# Nanobody mutations against a Staphylococcus epidermidis DUF1433 protein

The target was a DUF1433 domain-containing protein from Staphylococcus epidermidis.

Target sequence: MKRKSQKQNIMMNKKKITLFLKYNMKDFRGIKFTEHKRNQMGNFVFKGYVNDDKNKNFTATAYHDDDYQFEGTIGWSEGLSELEKVDLKSVSEIKKEEKNKKDEN

Starting nanobody, numbered sequentially along the chain: QVQLQESGGGLVQAGGSLRLSCAASGRTSSIKLMGWFRQAPGKEREFVAAVSLSRGKTYYADSVKGRFTISRDNAKNTVFLQMNSLKPEDTAVYYCAGSGLYGPLRYGDLYDYWGKGTQVTVSS

Predicted complex (target, then binder):
């Protein structure tokens, strides 16, 4: 199996984290990533904030054992928690729902 | 400075139920979310469920959705895990954990406080 480059993994994960927050947060208007790094376990860790408000910040992890793909391992500040929707969905659930809507249209 | 004490583990037949409790003591004001992880022999520790102490929002692993329910008391220093329709694959040591963050905190490194664990054994 062909390995993805670190740059490709960072870009793909930023897209997935953005999709996750866009779908699961009320009033999502934008995202800024402030930091990404690999921890000692080899996982990618991403930090940032939403809606141009640093009090609405998050920390997300993409596991190397999951081909470095963010699915929903994320935590956030109290400011961001105020925007949570009632029923949060994983990246896989969101993509399945988006595919189903396209197939119907 | 924060202690977490689990209780309620034991042996149960498949299809049965158990209720786990976790009491937090000490300087608990920093804890925003409490939850449960489990570790079966030979497997990595995995997320089970969590609840926000201030907001009551709950989060579940897909493998337990519909079978397990996490809840909190009104004082926000005790959480419960009601485990229904138990399966042999639910056999594990269950650990209570606490974090100063909100969200579906599925990764254990995001938790600051851990209990010693309680054994749950589900016989076939």
């Amino acid at each position: 199996m062909k390995r993805k480059s670190q740059k490709q993994n960072i870009m793909m994960n930023k897209k997935k984290i953005t999709l996750f927050l866009k779908y699961n947060m009320k009033d999502f208007r934008g995202i800024k990533f402030t930091e990404h790094k690999r921890n000692q376990m080899g996982n990618f860790v991403f930090k940032g904030y939403v809606n141009d408000d640093k009090n609405k910040n998050f920390t997300a992890t993409a596991y190397h054992d999951d081909d470095y793909q963010f699915e929903g391992t994320i935590g956030w500040s109290e400011g961001l928690s105020e925007l949570e929707k009632v029923d949060l969905k994983s990246v896989s659930e969101i993509k399945k729902e988006e595919k189903n809507k396209k197939d119907e249209n | 400075q924060v202690q977490l004490q689990e209780s309620g583990g034991g042996l149960v037949q498949a299809g049965g139920s158990l209720r786990l409790s976790c009491a937090a003591s000490g300087r608990t004001s920093s804890i925003k979310l409490m939850g449960w992880f489990r570790q079966a022999p030979g497997k990595e520790r995995e997320f089970v469920a969590a609840v926000s102490l201030s907001r009551g929002k709950t989060y579940y692993a897909d493998s337990v959705k519909g079978r397990f329910t996490i809840s909190r008391d009104n004082a926000k220093n005790t959480v419960f895990l009601q485990m229904n329709s138990l399966k042999p694959e639910d056999t594990a040591v269950y650990y209570c954990a606490g974090s100063g963050l909100y969200g579906p905190l599925r990764y254990g490194d995001l938790y600051d406080y851990w209990g010693k664990g309680t054994q749950v054994t589900v016989s076939s």

All structures and outcomes were computed rather than measured, with each effect inferred by comparing predicted interfaces.

## CDR3 and CDR1 around target residues I74 to E78

The first design combined L101W and P104I in CDR3, and it outperformed the starting nanobody in silico by a wide margin. L101 had only grazed target W76, whereas the broad tryptophan ring lay against target T59, G75, W76 and S77. P104 had rested on target I74, W76 and L88. Isoleucine kept the L88 contact and formed a backbone-to-backbone hydrogen bond with I74, plausibly because it has the amide hydrogen that proline lacks.

In CDR2, R55 gained a salt bridge with target E84, while K57 lost its hydrogen bond to the backbone of target K85. Binder Y59 also parted from target E84 and L88. Neither mutation could be credited alone, and both were carried forward in the new running best.

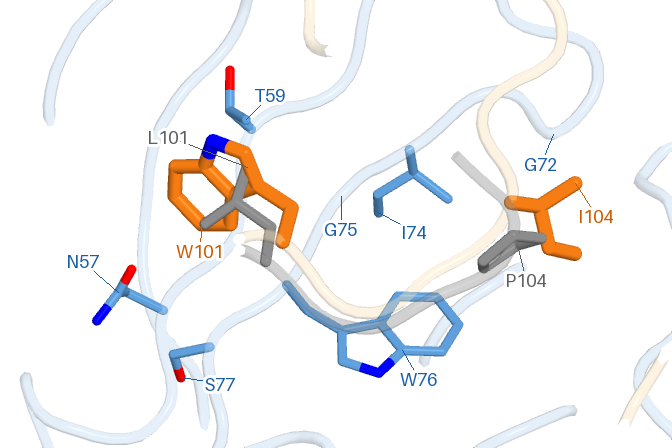
Binder mutations L101W and P104I, with old side chains in gray, new ones in orange, and target residues including T59, I74, G75 and W76 in blue. These views use one predicted model apiece and draw its polar contacts as dashes; the text counts only contacts that most of the models share.

The next design paired K32R in CDR1 with Y102E in CDR3 and performed on a par with the running best. Arginine formed a salt bridge with target E78, which the lysine had scarcely reached. Glutamate preserved the backbone hydrogen bond to target W76 and the contacts with W76 and S81, but gave up those the tyrosine had made with S77 and E78. Framework residue E44 also came near the like-charged target D65. Gains and losses may have cancelled, and neither mutation was kept.

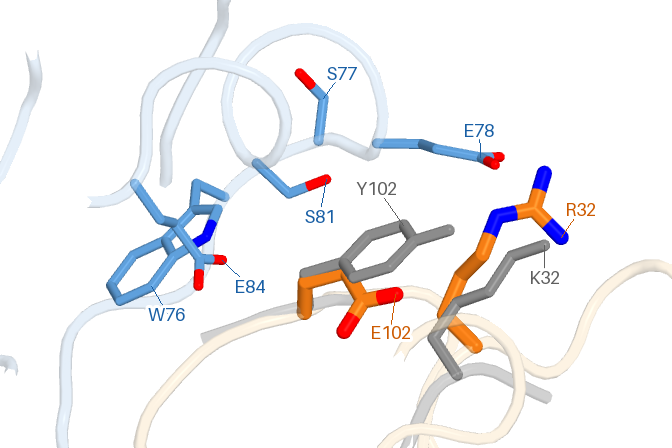
Binder mutations K32R and Y102E near target W76, S77, E78 and S81.

## CDR3 beside target Y63 and T73

Y107L, in CDR3, underperformed the running best substantially in silico. Like the tyrosine, leucine touched target Y63 and T73, and it also reached T61, while binder I104 picked up target F20. However, binder D109 lost its hydrogen bond to target Y63. The branched side chain may have crowded this polar contact, and tyrosine was retained.

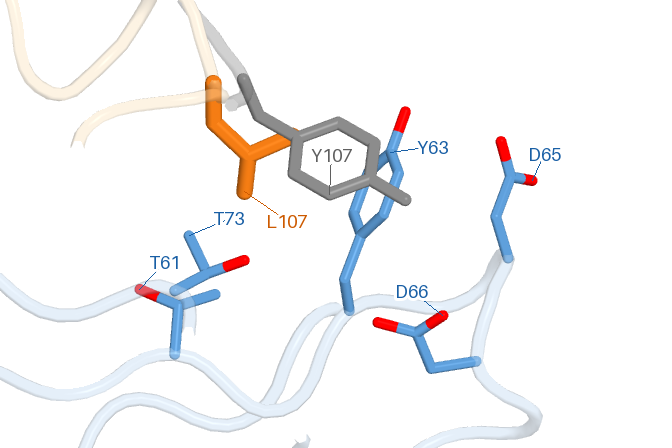
Binder mutation Y107L beside target T61, Y63 and T73.

With Y107G, the design outperformed the running best. The ring's contacts with target Y63 and T73 disappeared, and the glycine backbone hydrogen-bonded to T73 instead. Binder D109 gained a hydrogen bond to target T61, and I104 met target F20. Removing the side chain probably let the loop settle closer to the target strand. Glycine was carried forward.

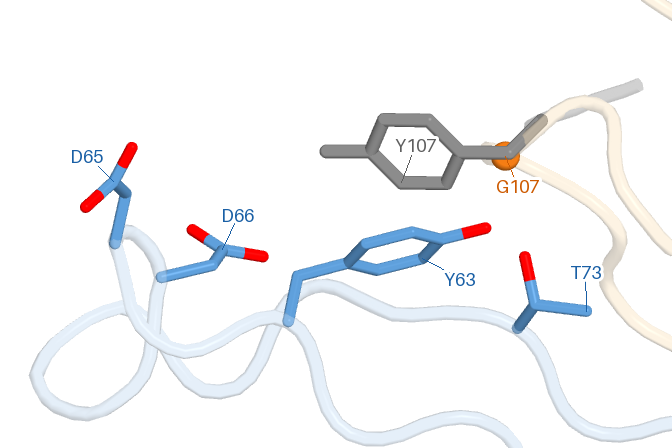
Binder mutation Y107G beside target Y63 and T73.

At the neighbouring position, R106K made no appreciable difference in silico. Arginine had only skimmed target E71, G72 and T73, and lysine stayed similarly peripheral at T73. The swap preserved the charge of a side chain that seemed to do little, and it was not adopted.

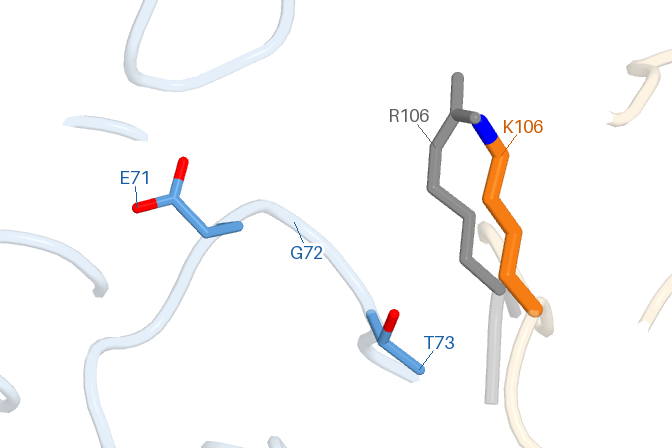
Binder mutation R106K near target E71, G72 and T73.

## CDR2 and the target loop from E84 to L88

The design carrying K57R in CDR2 outperformed the running best in silico. Lysine had formed a salt bridge with target D87. Arginine bridged to target E84 instead, hydrogen-bonded to the backbone of V86 and lay along L88, although binder I104 lost touch with target F20. The longer side chain, with its flat, hydrogen-rich guanidinium group, appeared better suited to engaging an acid and a backbone carbonyl together. This design became the running best.

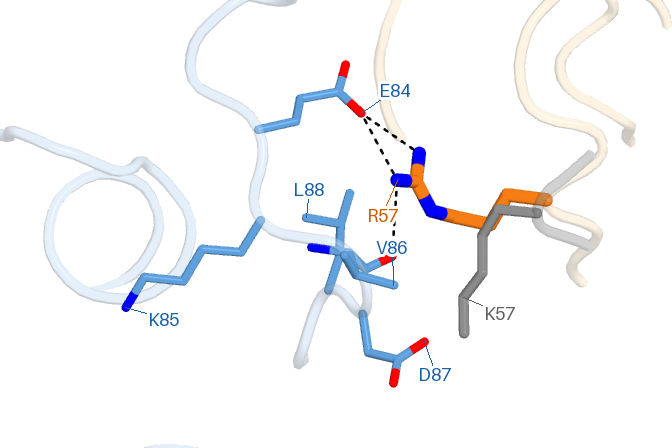
Binder mutation K57R at the target loop containing E84, V86, D87 and L88.

## The CDR3 backbone along the target strand

The reversion G107Y underperformed this running best. Tyrosine again leaned on target Y63 and T73, but the backbone hydrogen bonds from binder positions 106 and 107 to T73 were lost, as was that between binder I104 and target I74. D109 also slipped off target T61. Contacts gained elsewhere, including a hydrogen bond from binder R55 to target S81, evidently did not compensate. The ring seemed to hold the loop away from the strand, so glycine stayed.

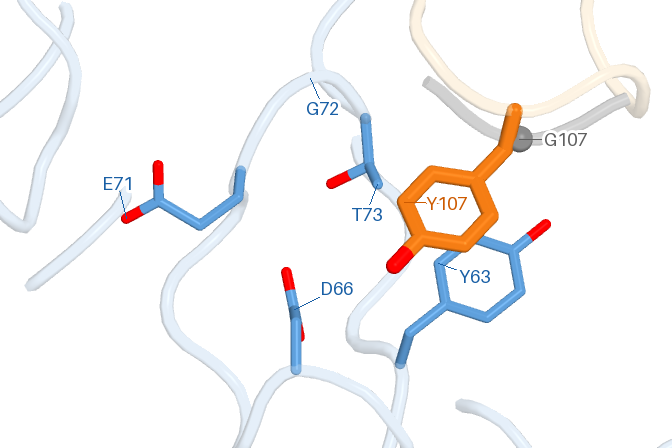
Binder mutation G107Y near target Y63, G72 and T73.

G107P underperformed heavily in silico and was discarded. The complex could not be modelled with confidence, so there were no new contacts to examine. Proline restricts the backbone and cannot donate a hydrogen bond, and either property could have disturbed the close approach that glycine made to target T73.

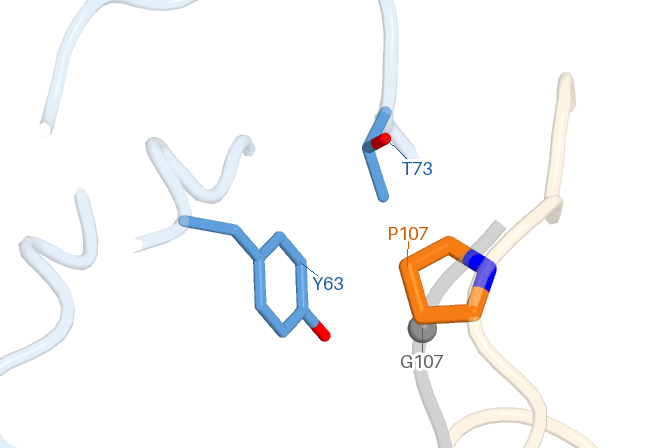
Binder mutation G107P beside target Y63 and T73.

Histidine at the same site, G107H, also underperformed the running best. Its ring sat against target Y63 and T73, much as tyrosine's had, and the backbone bonds from binder positions 106 and 107 to T73 again disappeared. Binder R55 gained a hydrogen bond to target S81 but lost close contact with E84, and D109 no longer rested on target T61. A smaller, more polar ring apparently posed a similar obstacle, and it was not kept.

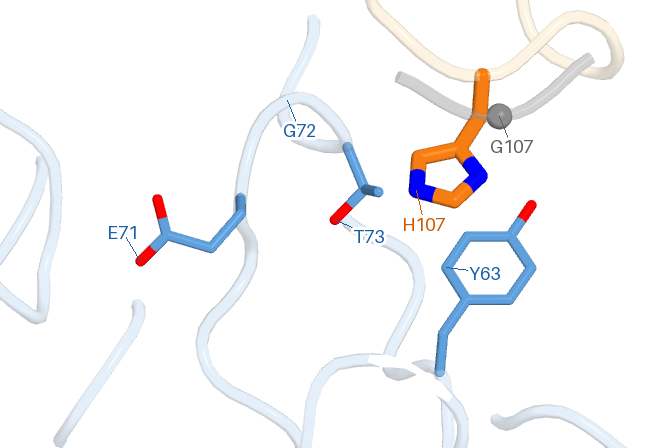
Binder mutation G107H near target Y63, G72 and T73.

Earlier in CDR3, G103I produced a design that underperformed by a large margin, and it was dropped. Glycine had made only faint contact with target I74, G75 and W76, and the isoleucine variant yielded no reliable placement. Position 103 lay between Y102 and I104, both of which paired with the target backbone. A bulky, β-branched residue may not have fitted there, or the loop may have needed a conformation accessible mainly to glycine.

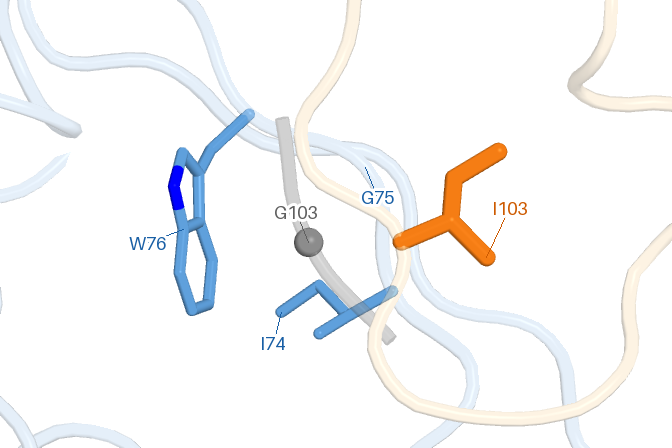
Binder mutation G103I beside target I74, G75 and W76.

## CDR3 around target T59, G72 and T73

Together, G107A and L110M underperformed the running best in silico. Alanine exchanged glycine's hydrogen bond to target T73 for a backbone pairing with G72. Methionine kept leucine's contact with T73 but touched target I74 in place of T59. Binder R106 lost its backbone bond to T73, and R55 lost its salt bridge with target E84 while gaining a hydrogen bond to S81. The loop seemed to have shifted, though either mutation could have been responsible. Neither was carried forward.

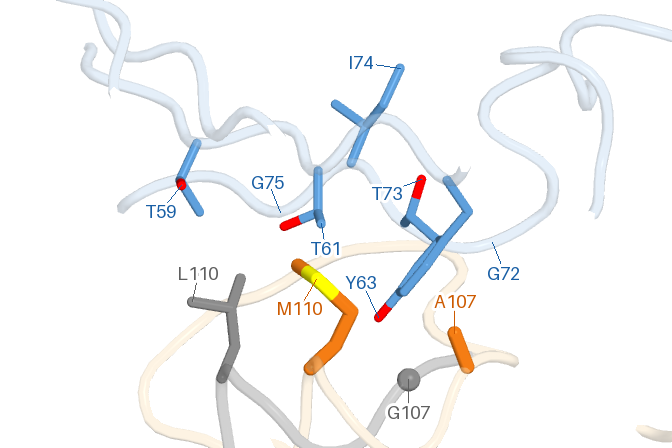
Binder mutations G107A and L110M near target T59, G72, T73 and I74.

R106K, now made in the presence of R57, again roughly matched the running best. Arginine's backbone had been hydrogen-bonded to target T73 in this background, whereas lysine only brushed that residue. Binder G107 and L110 also lost their contacts with T73, while W101 gained one with target S77. The contacts did not explain why these losses cost so little, which cautioned against treating any single bond to T73 as essential. Arginine remained.

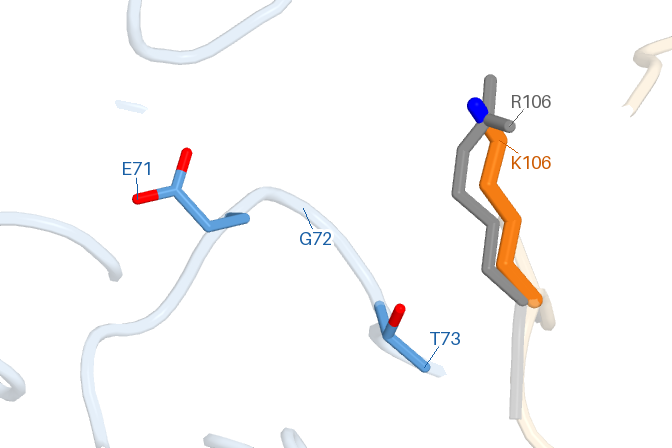
Binder mutation R106K beside target E71, G72 and T73.

A design with R106S and L110F underperformed markedly in silico. Serine replaced the backbone bond to target T73 with hydrogen bonds to G72, and phenylalanine extended leucine's footprint on target T59 and T73 to I74 and G75. Binder I104 gained contacts with target F20, G72 and T73, but G107 lost its bond to T73 and D109 moved off target T61. The larger ring may have displaced the loop, although its effect could not be separated from that of serine. Both were set aside.

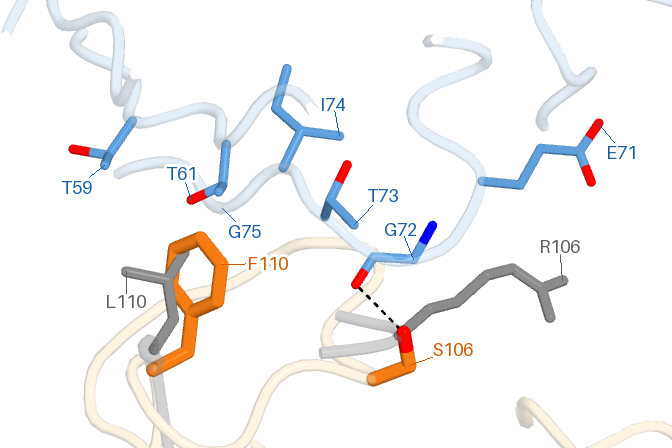
Binder mutations R106S and L110F near target T59, G72, T73, I74 and G75.

L105H likewise underperformed the running best by a wide margin. Leucine and histidine each made only marginal contact with target T73, I74 and G75, so the differences lay elsewhere. Binder R106 and G107 lost their backbone bonds to T73, and D109 lost its hydrogen bond to target T61. Leucine, which was retained, may have supported the shape of CDR3 in a way that a polar ring could not.

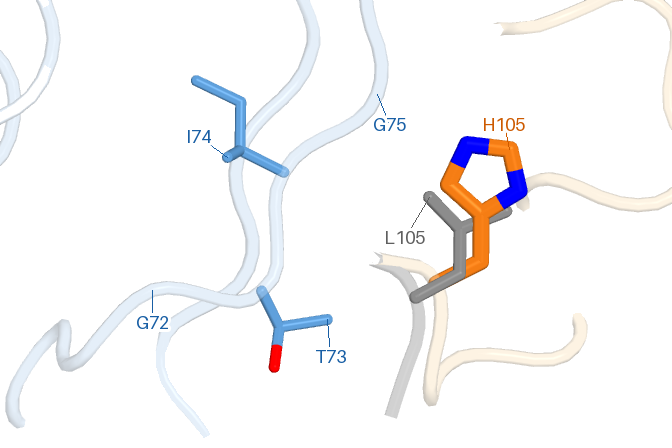
Binder mutation L105H near target T73, I74 and G75.

The R106L design was about level with the running best in silico. Leucine gave up the backbone bond to target T73 and made only slight contact there, while binder I104 regained target F20. With both lysine and leucine tolerated, position 106 did not appear to need a positive charge. The running best was left unchanged.

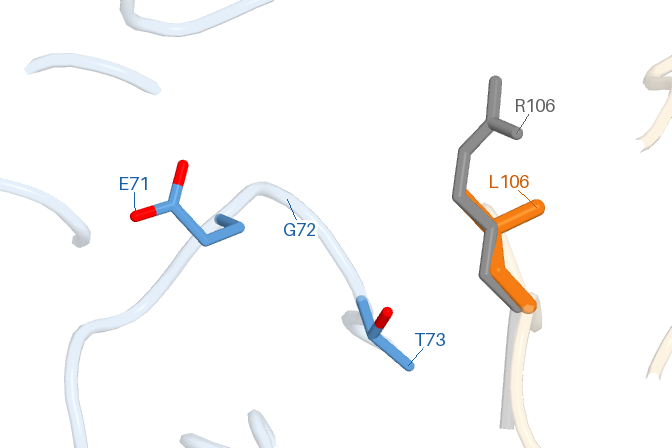
Binder mutation R106L beside target E71, G72 and T73.

Although chemically conservative, L110I underperformed severely and was not kept. Leucine had spanned target T59 and T73, but isoleucine reached only T73. Binder R106 lost its backbone bond to T73, while W101 and I104 gained contacts with target S77 and F20, respectively. Moving the branch closer to the backbone probably spoiled the fit, suggesting that shape mattered here beyond hydrophobicity.

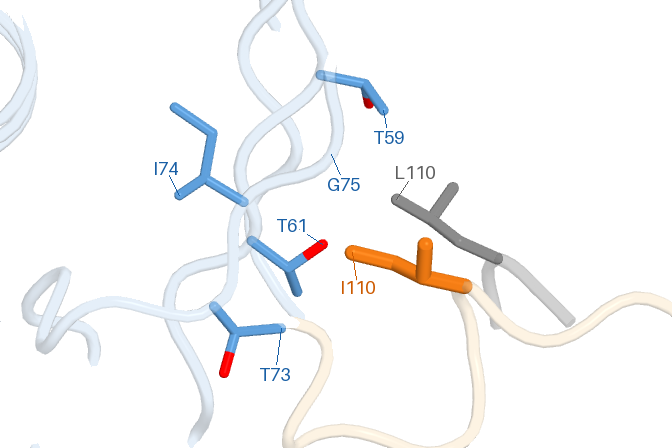
Binder mutation L110I near target T59 and T73.

Combining R106A with G107L gave a design that strongly underperformed the running best in silico. Both positions lost their backbone hydrogen bonds to target T73. Alanine hardly met the target, while leucine lodged against target T61, Y63 and T73, and binder D109 lost close contact with T61. Leucine was the likelier cause, given its earlier result at position 107, but this design did not isolate it. Neither mutation was retained.

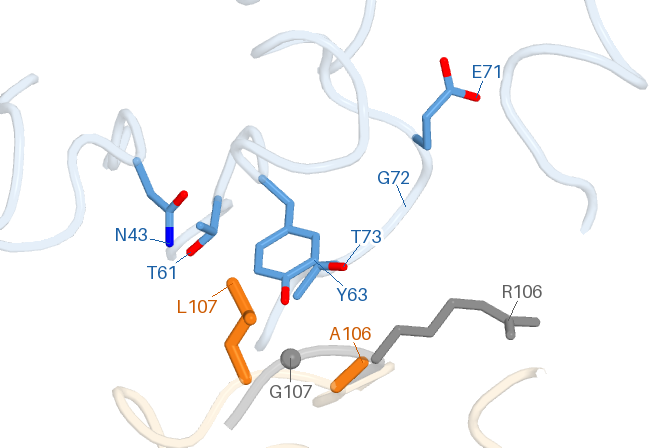
Binder mutations R106A and G107L near target T61, Y63, G72 and T73.

## The interface as a whole

The best design overall carried K57R, L101W, P104I and Y107G. It far outperformed the starting nanobody in silico, and its interface was predicted with confidence.

Final sequence: QVQLQESGGGLVQAGGSLRLSCAASGRTSSIKLMGWFRQAPGKEREFVAAVSLSRGRTYYADSVKGRFTISRDNAKNTVFLQMNSLKPEDTAVYYCAGSGWYGILRGGDLYDYWGKGTQVTVSS

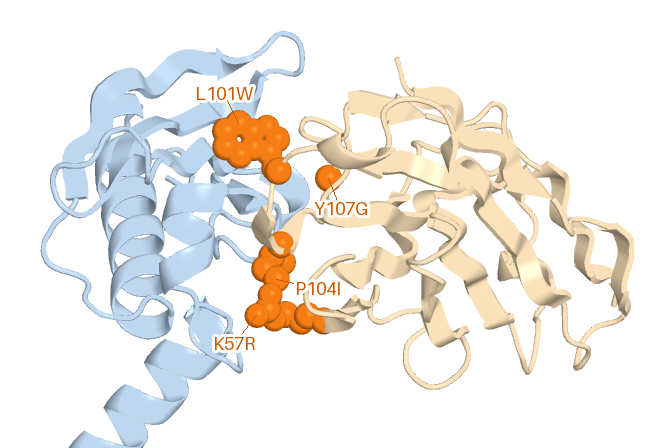
The whole final complex, with the target in pale blue, the binder in pale orange and side chains that differ from the start as orange spheres.

The predictions favored a CDR3 that ran closely along target T73 to W76 and engaged it through the backbone. Binder Y102 paired with target W76 and I104 with I74, while R106 and G107 hydrogen-bonded to T73. A broad aromatic residue at binder position 101 and a non-proline residue at 104 were favored as a pair, with W101 covering target T59, G75 and W76. Glycine was preferred at binder positions 103 and 107, and leucine at 105 and 110, the latter spanning target T59 and T73. Binder D109 supplied a polar partner for target T61 and Y63.

On the CDR2 side, the predictions favored arginine over lysine at binder position 57, where it joined R55 in forming salt bridges with target E84 and also engaged target V86 and L88. Position 106 was permissive, accepting arginine, lysine or leucine. The changes to avoid were a side chain at binder position 107, especially leucine or proline, bulk at 103, histidine at 105 and β-branching at 110. Additional side-chain contacts were generally not favored when they came at the expense of the loop's close fit to the target strand.